Interviewer: What surface does this antibody Fv cover on its target, the cyclin-dependent kinases regulatory subunit? Here are the sequences.

Target: MAHKQIYYSDKYFDEYYEYRHVMLPRELSKQVPKTHLMSEEEWRRLGVQQSLGWVHYMIHEPEPHILLFRRPLPKDQQK

Starting design: VH: QVQLQESGPGLVEPSGTLSLTCAVSGGSSTSISIQTWVRQTPGTGLEWIGEINFFEITRYNPSLKSRVTISVDKSKNQFSLKLSSVIAADTAAYYCARLDLSPNMTHYWGQGTLVTVSS VL: DIQMTQSPSSLSASVGDRVSITCRASQNIRSRLNWYQQKPGKAPKLLINAANKLQSGVPSRVSGSGSGTDFTLTISSLQSEDFATYYCQQIGPSGHTFGQGTKVEIK

Here is the predicted structure of the unmutated complex.
């Protein structure tokens, strides 16, 4: 039962950001740039669907099919 | 399969430092994971102490933040807890836990170790 | 600071009974709630994450529901292995908070 669809993790947090990672199926992972962090247009073009404000903030080199996202916490959720 | 084991002294003197290590066997050191310490007493139940994620970002229970340090040694696949200036109320069973967030959320727990704060 | 209140504190039930345990958050936590089972002398075991997502290996008689501030864990037909203490836990940016626990005793 291969990963034929995009998997979205539950959120996790620090004091200033909420985080999520997205796992791409093998076919889509080949389209991930190795030289830069993706813009919103780029990761939406891959089929990633999530609300506004998420930033691809880091490349996880050992498992590049896992896209790492964060966005600032809403004001009412901040410390 | 991932297994966790707590180790450290079971008895700590008041005002001393509680120091525990959690050894993680199995699992990938490159996994996106959160390493966690939780403690439990019959009177206070379960209490989250704090955590350290794969990127070594820590978060601590506000009530303990001034006294707690969590760190990781990725080369040994271990993480640790230090709680300074201990008092009798810090007597508890201490658990380490690991939450793997990739590919599916999976929780692993150690078996727990009792730490007593007593002179 | 988010407080989690469970009820009841304890209950007694027979094999085959339907039991429900509730958990109330002091503020809206959306669906950021876990349920754990703990047997004497053992570490907690995660049953449900995100309010209603059943963990692998957990029997289908166990279910979770709710969102916002009110959450329920239900065991539709209690079995002897379900004798345990159950805890809810909120997950959030300000930290994580457990409920005080509900002890389920077999009559």
């Amino acid at each position: 039962m291969a990963h034929k669809q995009i998997y979205y993790s539950d959120k996790y947090f620090d004091e200033y950001y909420e985080y999520r990672h997205v796992m791409l199926p093998r076919e889509l992972s080949k389209q991930v740039p190795k030289t830069h962090l993706m813009s919103e247009e780029e990761w939406r073009r891959l089929g990633v669907q999530q609300s506004l404000g998420w930033v691809h903030y880091m490349i996880h080199e050992p498992e590049p099919h896992i896209l790492l996202f964060r966005r600032p916490l809403p004001k009412d959720q901040q410390k | 399969q991932v297994q966790l084991q707590e180790s450290g002294p079971g008895l700590v003197e008041p005002s001393g430092t509680l120091s525990l290590t959690c050894a993680v066997s199995g699992g990938s050191s490159t996994s996106i994971s959160i390493q966690t310490w939780v403690r439990q007493t019959p009177g206070t139940g379960l209490e989250w102490i704090g955590e350290i994620n794969f990127f070594e970002i820590t978060r601590y229970n506000p009530s303990l933040k001034s006294r707690v340090t969590i760190s990781v040694d990725k080369s040994k696949n271990q993480f640790s807890l230090k709680l300074s200036s201990v008092i009798a109320a810090d007597t508890a069973a201490y658990y380490c836990a690991r939450l793997d967030l990739s590919p599916n959320m999976t929780h692993y727990w150690g078996q727990g170790t009792l730490v007593t704060v007593s002179s | 600071d988010i407080q989690m209140t469970q009820s009841p504190s304890s209950l007694s039930a027979s094999v085959g009974d339907r039991v429900s345990i509730t958990c109330r958050a002091s503020q809206n936590i959306r669906s950021r709630l876990n349920w754990y089972q703990q047997k004497p002398g053992k570490a907690p075991k995660l049953l449900i994450n995100a309010a209603n997502k059943l963990q692998s290996g957990v029997p289908s008689r166990v279910s979770g529901s709710g969102s916002g501030t009110d959450f329920t864990l239900t065991i539709s037909s209690l079995q002897s292995e379900d004798f345990a203490t159950y805890y809810c836990q909120q997950i959030g940016p300000s930290g994580h908070t457990f409920g005080q626990g509900t002890k389920v005793e077999i009559k």

Designer: The heavy-chain loops lie across the target's strands, around His21, Met23 and Leu68, and the nearby Met58 and His60. Both chains meet the target's aromatic, acidic loop from Asp10 to Glu15, and light-chain residues reach Leu73 and Gln77. Numbering is sequential along each chain. All structures and binding outcomes here are computed predictions, not measurements.

Interviewer: Each mutant is compared with the parent, the best design so far. How is the favourability of binding affected by heavy-chain F55V+N104Y with light-chain P93F?

Designer: It is predicted to be about unaffected, so the parent stays. Heavy-chain Val55 keeps the target's Met58 but gives up Leu68, which the neighbouring Phe54 picks up. Heavy-chain Tyr104 only grazes the target, as asparagine does. Light-chain Phe93 retains the target's Phe13 and Leu73, adding Gln77 and a backbone hydrogen bond with Glu15. Heavy-chain packing on the target's Tyr12 and Phe13 thins, so gains and losses may cancel.

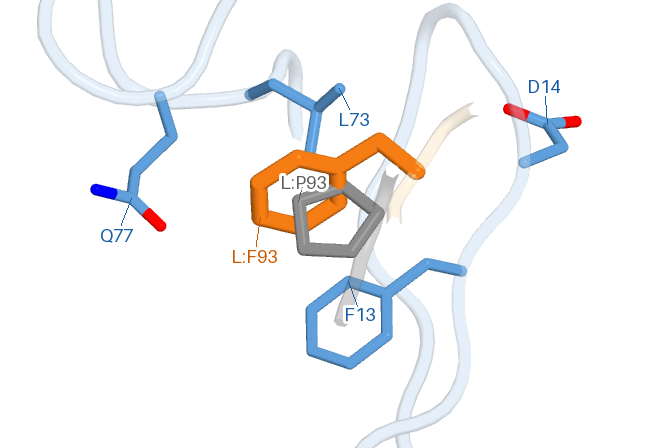
Light-chain P93F beside the target's Phe13, Leu73 and Gln77, with the old side chain gray, the new one orange and target residues blue. Dashes in these pictures mark polar contacts in a single prediction; a bond that most other predictions lack is treated as absent in the text.

Interviewer: Is the mutant with heavy-chain I32A+E51D and light-chain P93N a weaker or stronger partner?

Designer: Far weaker, the predictions suggest. It finds no reliable placement, so I can only reason from the parent. There, heavy-chain Ile32 rests on the target's His21 and His60, light-chain Pro93 on its Phe13 and Leu73, and heavy-chain Glu51 has no lasting contact. Shrinking one nonpolar side chain and making another polar may undermine both patches.

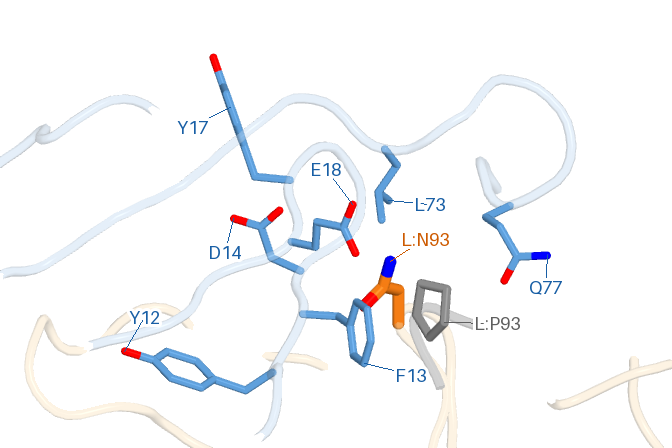
Light-chain P93N, laid onto the parent's pose, near the target's Phe13, Leu73 and Gln77.

Interviewer: Does light-chain G92F+P93G leave affinity intact?

Designer: No, predicted affinity drops, and the pose is uncertain. In the parent, light-chain Gly92 just brushes the target's Phe13. Phenylalanine may crowd that spot, while glycine at 93 removes the proline's packing and probably loosens the loop.

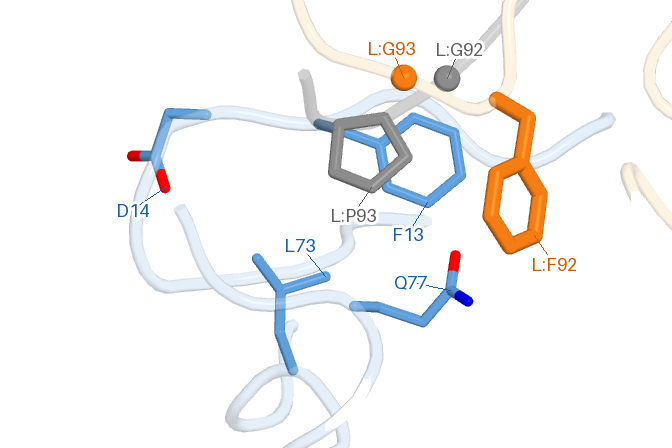
Light-chain G92F+P93G, laid onto the parent's pose, near the target's Phe13 and Leu73.

Interviewer: How would binding shift with heavy-chain T30S+S102A?

Designer: It would probably not shift much, and the parent stays. Heavy-chain Ser30 loosens threonine's hold on the target's Pro62, and heavy-chain Phe55 slips off Leu68. Alanine at 102, like serine, only skims the strands. The lost contacts seem to matter little.

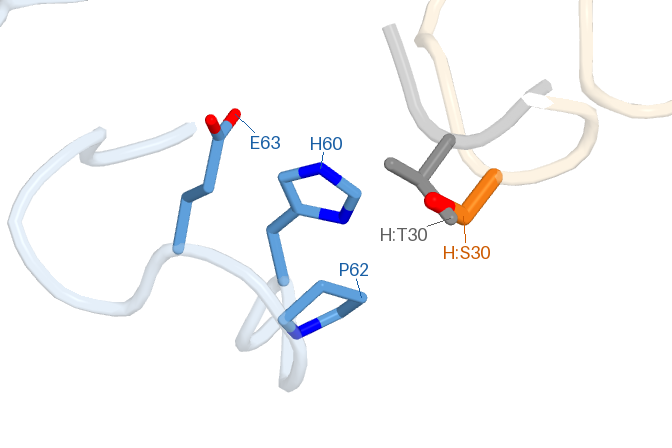
Heavy-chain T30S near the target's His60, Pro62 and Glu63.

Interviewer: What does heavy-chain F55I+P103Y do to the favourability of binding?

Designer: It goes up in the predictions, and this becomes the parent. Proline at 103 lies against the target's Met23. Tyrosine keeps that, packs against the target's Tyr7 and forms a backbone hydrogen bond to it. Proline has no backbone NH and little reach, so both may count. Heavy-chain Ile55 keeps the target's Met58 while Phe54 takes over Leu68 and gains Tyr12, though heavy-chain Ile34 and Leu101 lose some packing. The swaps share the credit.

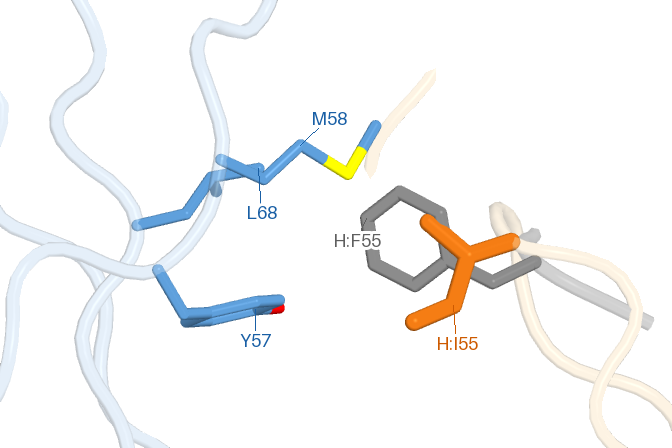
Heavy-chain F55I beside the target's Tyr57, Met58 and Leu68.

Interviewer: Does heavy-chain I32Q+F54M+S102A make a weaker or stronger partner?

Designer: A much weaker one, as modelled, with no dependable pose. In the parent, heavy-chain Ile32 covers the target's His21, His60 and Ile66, and Phe54 covers Tyr12, His60 and Leu68. Polar glutamine and flexible methionine probably fill that surface poorly. Heavy-chain Ser102 now touches the target's Met23, but alanine was tolerated there earlier, so I suspect it less.

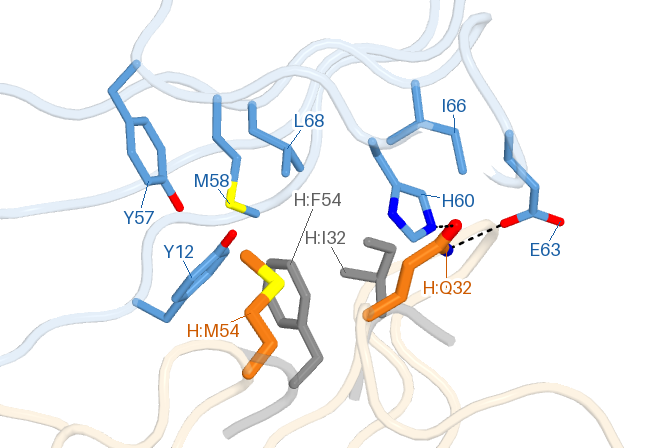
Heavy-chain I32Q+F54M near the target's Tyr12, His60, Ile66 and Leu68.

Interviewer: Does affinity survive heavy-chain I57K+R59K intact?

Designer: No, computed affinity falls. Heavy-chain Ile57 and Arg59 both lean on the target's Asp14, and neither lysine does. Lys59 keeps the hydrogen bond to the backbone of the target's Phe13 but stops packing on that residue, and heavy-chain Phe54 loses Tyr12. Positive charge alone seems insufficient beside this acidic loop.

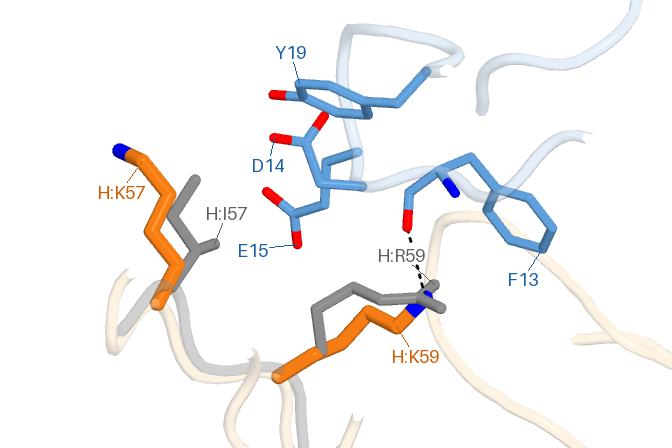
Heavy-chain I57K+R59K near the target's Phe13, Asp14 and Glu15.

Interviewer: How would binding shift if the binder took on heavy-chain Q35D+S102A+N104I?

Designer: It would probably strengthen, and this is the new parent. Heavy-chain 102 trades packing on the target's Met23 for a backbone hydrogen bond to His21. Position 35 has no stable target contact either way, and 104 still only grazes the target's Tyr7. The swaps may help the loop settle against the strand, but the contacts don't say which matters.

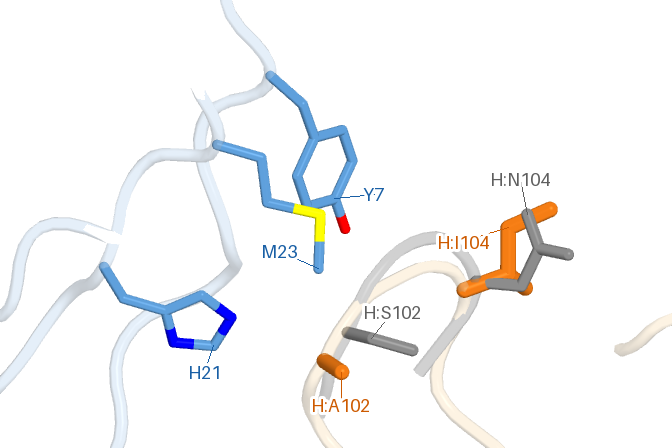
Heavy-chain S102A+N104I near the target's Tyr7, His21 and Met23.

Interviewer: How does the favourability of binding respond to heavy-chain S31D+Y103S with light-chain N49Q?

Designer: It goes down sharply in the model. Heavy-chain Ser103 loses tyrosine's packing on the target's Tyr7 and Met23, along with its backbone bond. Heavy-chain Asp31, replacing a barely engaged serine, puts negative charge near the target's Glu63. The hydrogen bonds from heavy-chain Ala102 to His21 and light-chain Arg32 to Gln77 also go. Light-chain Gln49 gains one to the target's Asp10, but that and scattered other gains apparently cannot compensate.

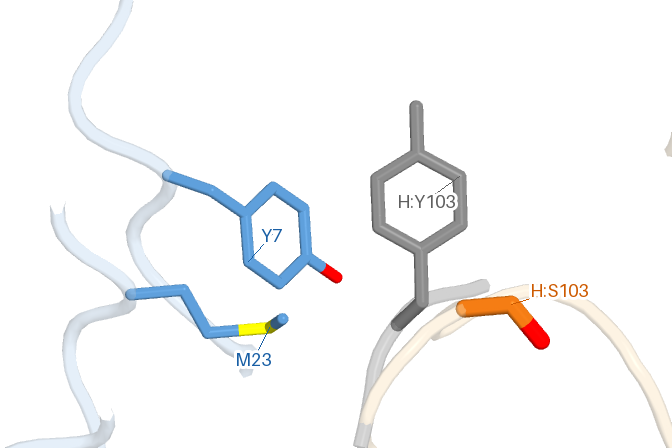
Heavy-chain Y103S beside the target's Tyr7 and Met23.

Interviewer: Is the heavy-chain I55D+I57N mutant a weaker or stronger partner?

Designer: Far weaker, by prediction, and it has no trustworthy pose. The parent's isoleucines sit against the target's Met58 and Asp14, respectively. Phenylalanine, valine and isoleucine all cover Met58 from position 55, whereas aspartate would bring a charge to that greasy side chain. Asparagine at 57 may add to the loss.

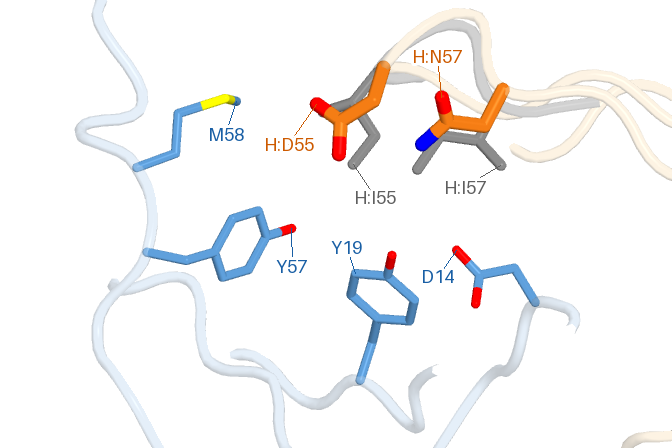
Heavy-chain I55D+I57N, laid onto the parent's pose, near the target's Asp14, Tyr19 and Met58.

Interviewer: Does heavy-chain T30S+M105F with light-chain R30Y leave affinity intact?

Designer: Predicted affinity actually increases, so this becomes the parent. Heavy-chain Met105 hardly reaches the target's Asp10, but phenylalanine packs on both Asp10 and Tyr12, plausibly a good aromatic match. Light-chain Tyr30 replaces arginine's salt bridge to the target's Asp76 with a hydrogen bond and stays against Gln77. Heavy-chain Ser30 drifts out of contact while Ser31 gains a hydrogen bond to the target's Glu63. No swap is isolated, but the salt bridge looks dispensable.

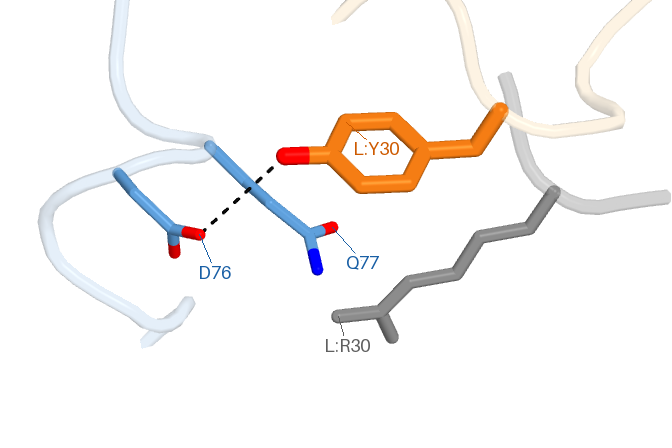
Light-chain R30Y beside the target's Asp76 and Gln77.

Interviewer: Which way would binding shift with heavy-chain F105I and light-chain P93Q+S94N?

Designer: It would likely weaken a great deal. Heavy-chain Ile105 keeps the target's Asp10 but loses Tyr12. Light-chain Gln93 keeps Leu73 and bonds to the backbone of Gln77, yet abandons the target's Phe13 and Glu15, and light-chain Ile91 leaves Phe13 too. Light-chain Asn94 meets the target's Lys79 as serine does. Uncovering both aromatic rings is the likely cost.

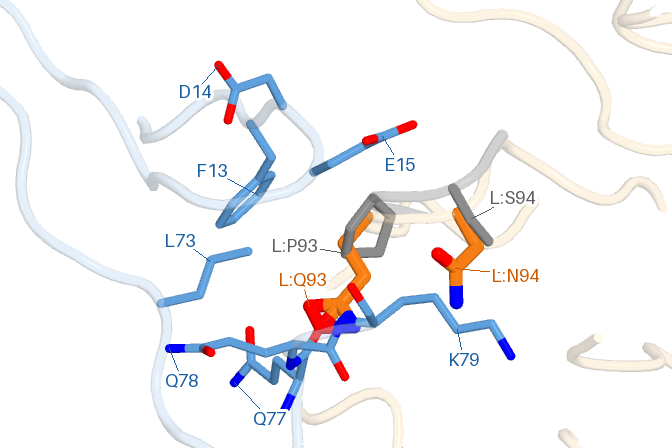
Light-chain P93Q+S94N near the target's Phe13, Leu73, Gln77 and Lys79.

Interviewer: How is the favourability of binding affected by heavy-chain I57T+R59N with light-chain I91Q?

Designer: It is predicted to go down. Heavy-chain Asn59, probably too short, loses arginine's bond to the target's Phe13 backbone and its packing on Asp14. Light-chain Gln91 lets go of Phe13, and heavy-chain Phe105 of Tyr12. Heavy-chain 57 is marginal before and after.

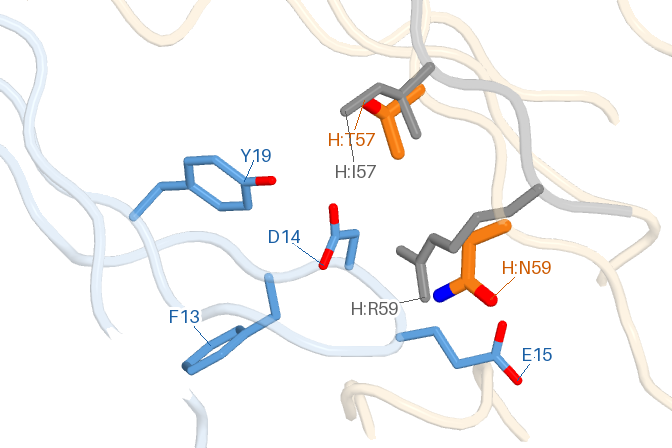
Heavy-chain I57T+R59N near the target's Phe13, Asp14 and Glu15.

Interviewer: Is the mutant with heavy-chain L101M and light-chain G92Y weaker or stronger?

Designer: Weaker, the modelling suggests. Heavy-chain Met101 preserves leucine's packing on the target's Tyr12 and backbone bond to His21. Light-chain Tyr92 only skims the target's Gln77 and Lys79. Although light-chain Pro93 gains Asp14, heavy-chain Arg59 and light-chain Ile91 lose their holds on Phe13, and heavy-chain Phe54 loses Tyr12. Bulk at 92 may disturb the fit, consistent with the earlier phenylalanine.

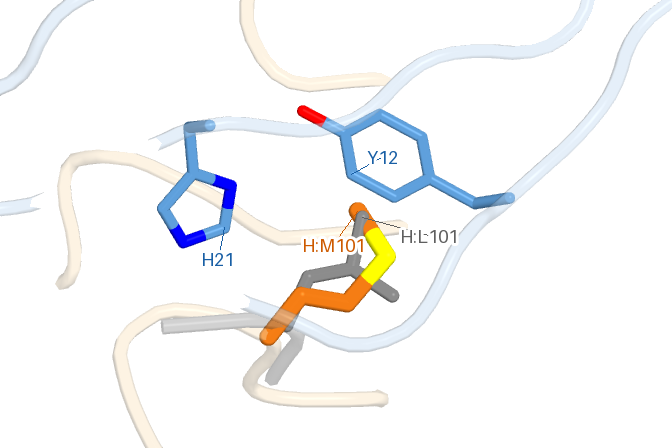
Heavy-chain L101M beside the target's Tyr12 and His21.

Interviewer: Is affinity left intact by heavy-chain R59S+A102S with light-chain I91G?

Designer: No, it is expected to drop. Heavy-chain Ser59 loses arginine's contacts, and light-chain Gly91 scarcely reaches the target's Phe13. Contacts with the target's Tyr12, Glu15 and Glu63 also fall away. Heavy-chain Ser102 keeps the backbone bond to His21, so that bond doesn't require alanine, and the other swaps seem likelier causes.

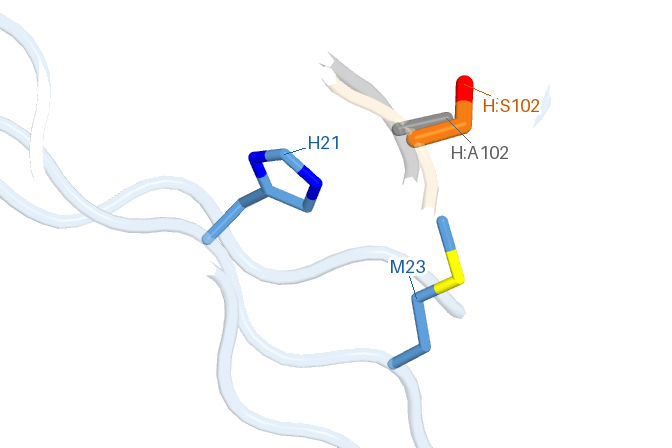
Heavy-chain A102S beside the target's His21 and Met23.

Interviewer: Which design comes out best overall?

Designer: The one carrying heavy-chain T30S+Q35D+F55I+S102A+P103Y+N104I+M105F and light-chain R30Y. It is predicted to bind far better than the start, with a confidently modelled interface.

Final design: VH: QVQLQESGPGLVEPSGTLSLTCAVSGGSSSSISIDTWVRQTPGTGLEWIGEINFIEITRYNPSLKSRVTISVDKSKNQFSLKLSSVIAADTAAYYCARLDLAYIFTHYWGQGTLVTVSS VL: DIQMTQSPSSLSASVGDRVSITCRASQNIYSRLNWYQQKPGKAPKLLINAANKLQSGVPSRVSGSGSGTDFTLTISSLQSEDFATYYCQQIGPSGHTFGQGTKVEIK

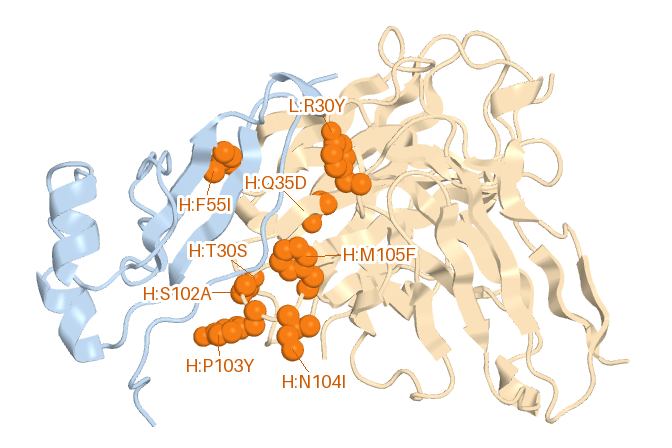
The whole final complex, with the target pale blue, the binder pale orange and side chains that differ from the start as orange spheres.

Interviewer: What does this target want from a binder?

Designer: The predictions favour covering its Tyr12 and Phe13 with nonpolar side chains: heavy-chain Phe54, Leu101 and Phe105 on the first, light-chain Ile91 and Pro93 on the second. Heavy-chain Arg59 supplies a long reach to the target's Phe13 backbone. Around the strands, they favour branched hydrophobes at heavy-chain 32 and 55, backbone bonds to the target's His21 from heavy-chain 101 and 102, and an aromatic at 103 for its Tyr7 and Met23. At the rim, heavy-chain Ser31 and light-chain Tyr30, Arg32 and Lys53 provide polar partners for the target's Glu63, Asp76, Gln77 and Asp10, respectively.

They disfavour small or polar replacements in the nonpolar patches, acid near the target's Glu63 or Met58, bulk at light-chain 92, and replacing heavy-chain Arg59. Since the swaps come in groups, each preference is an inference.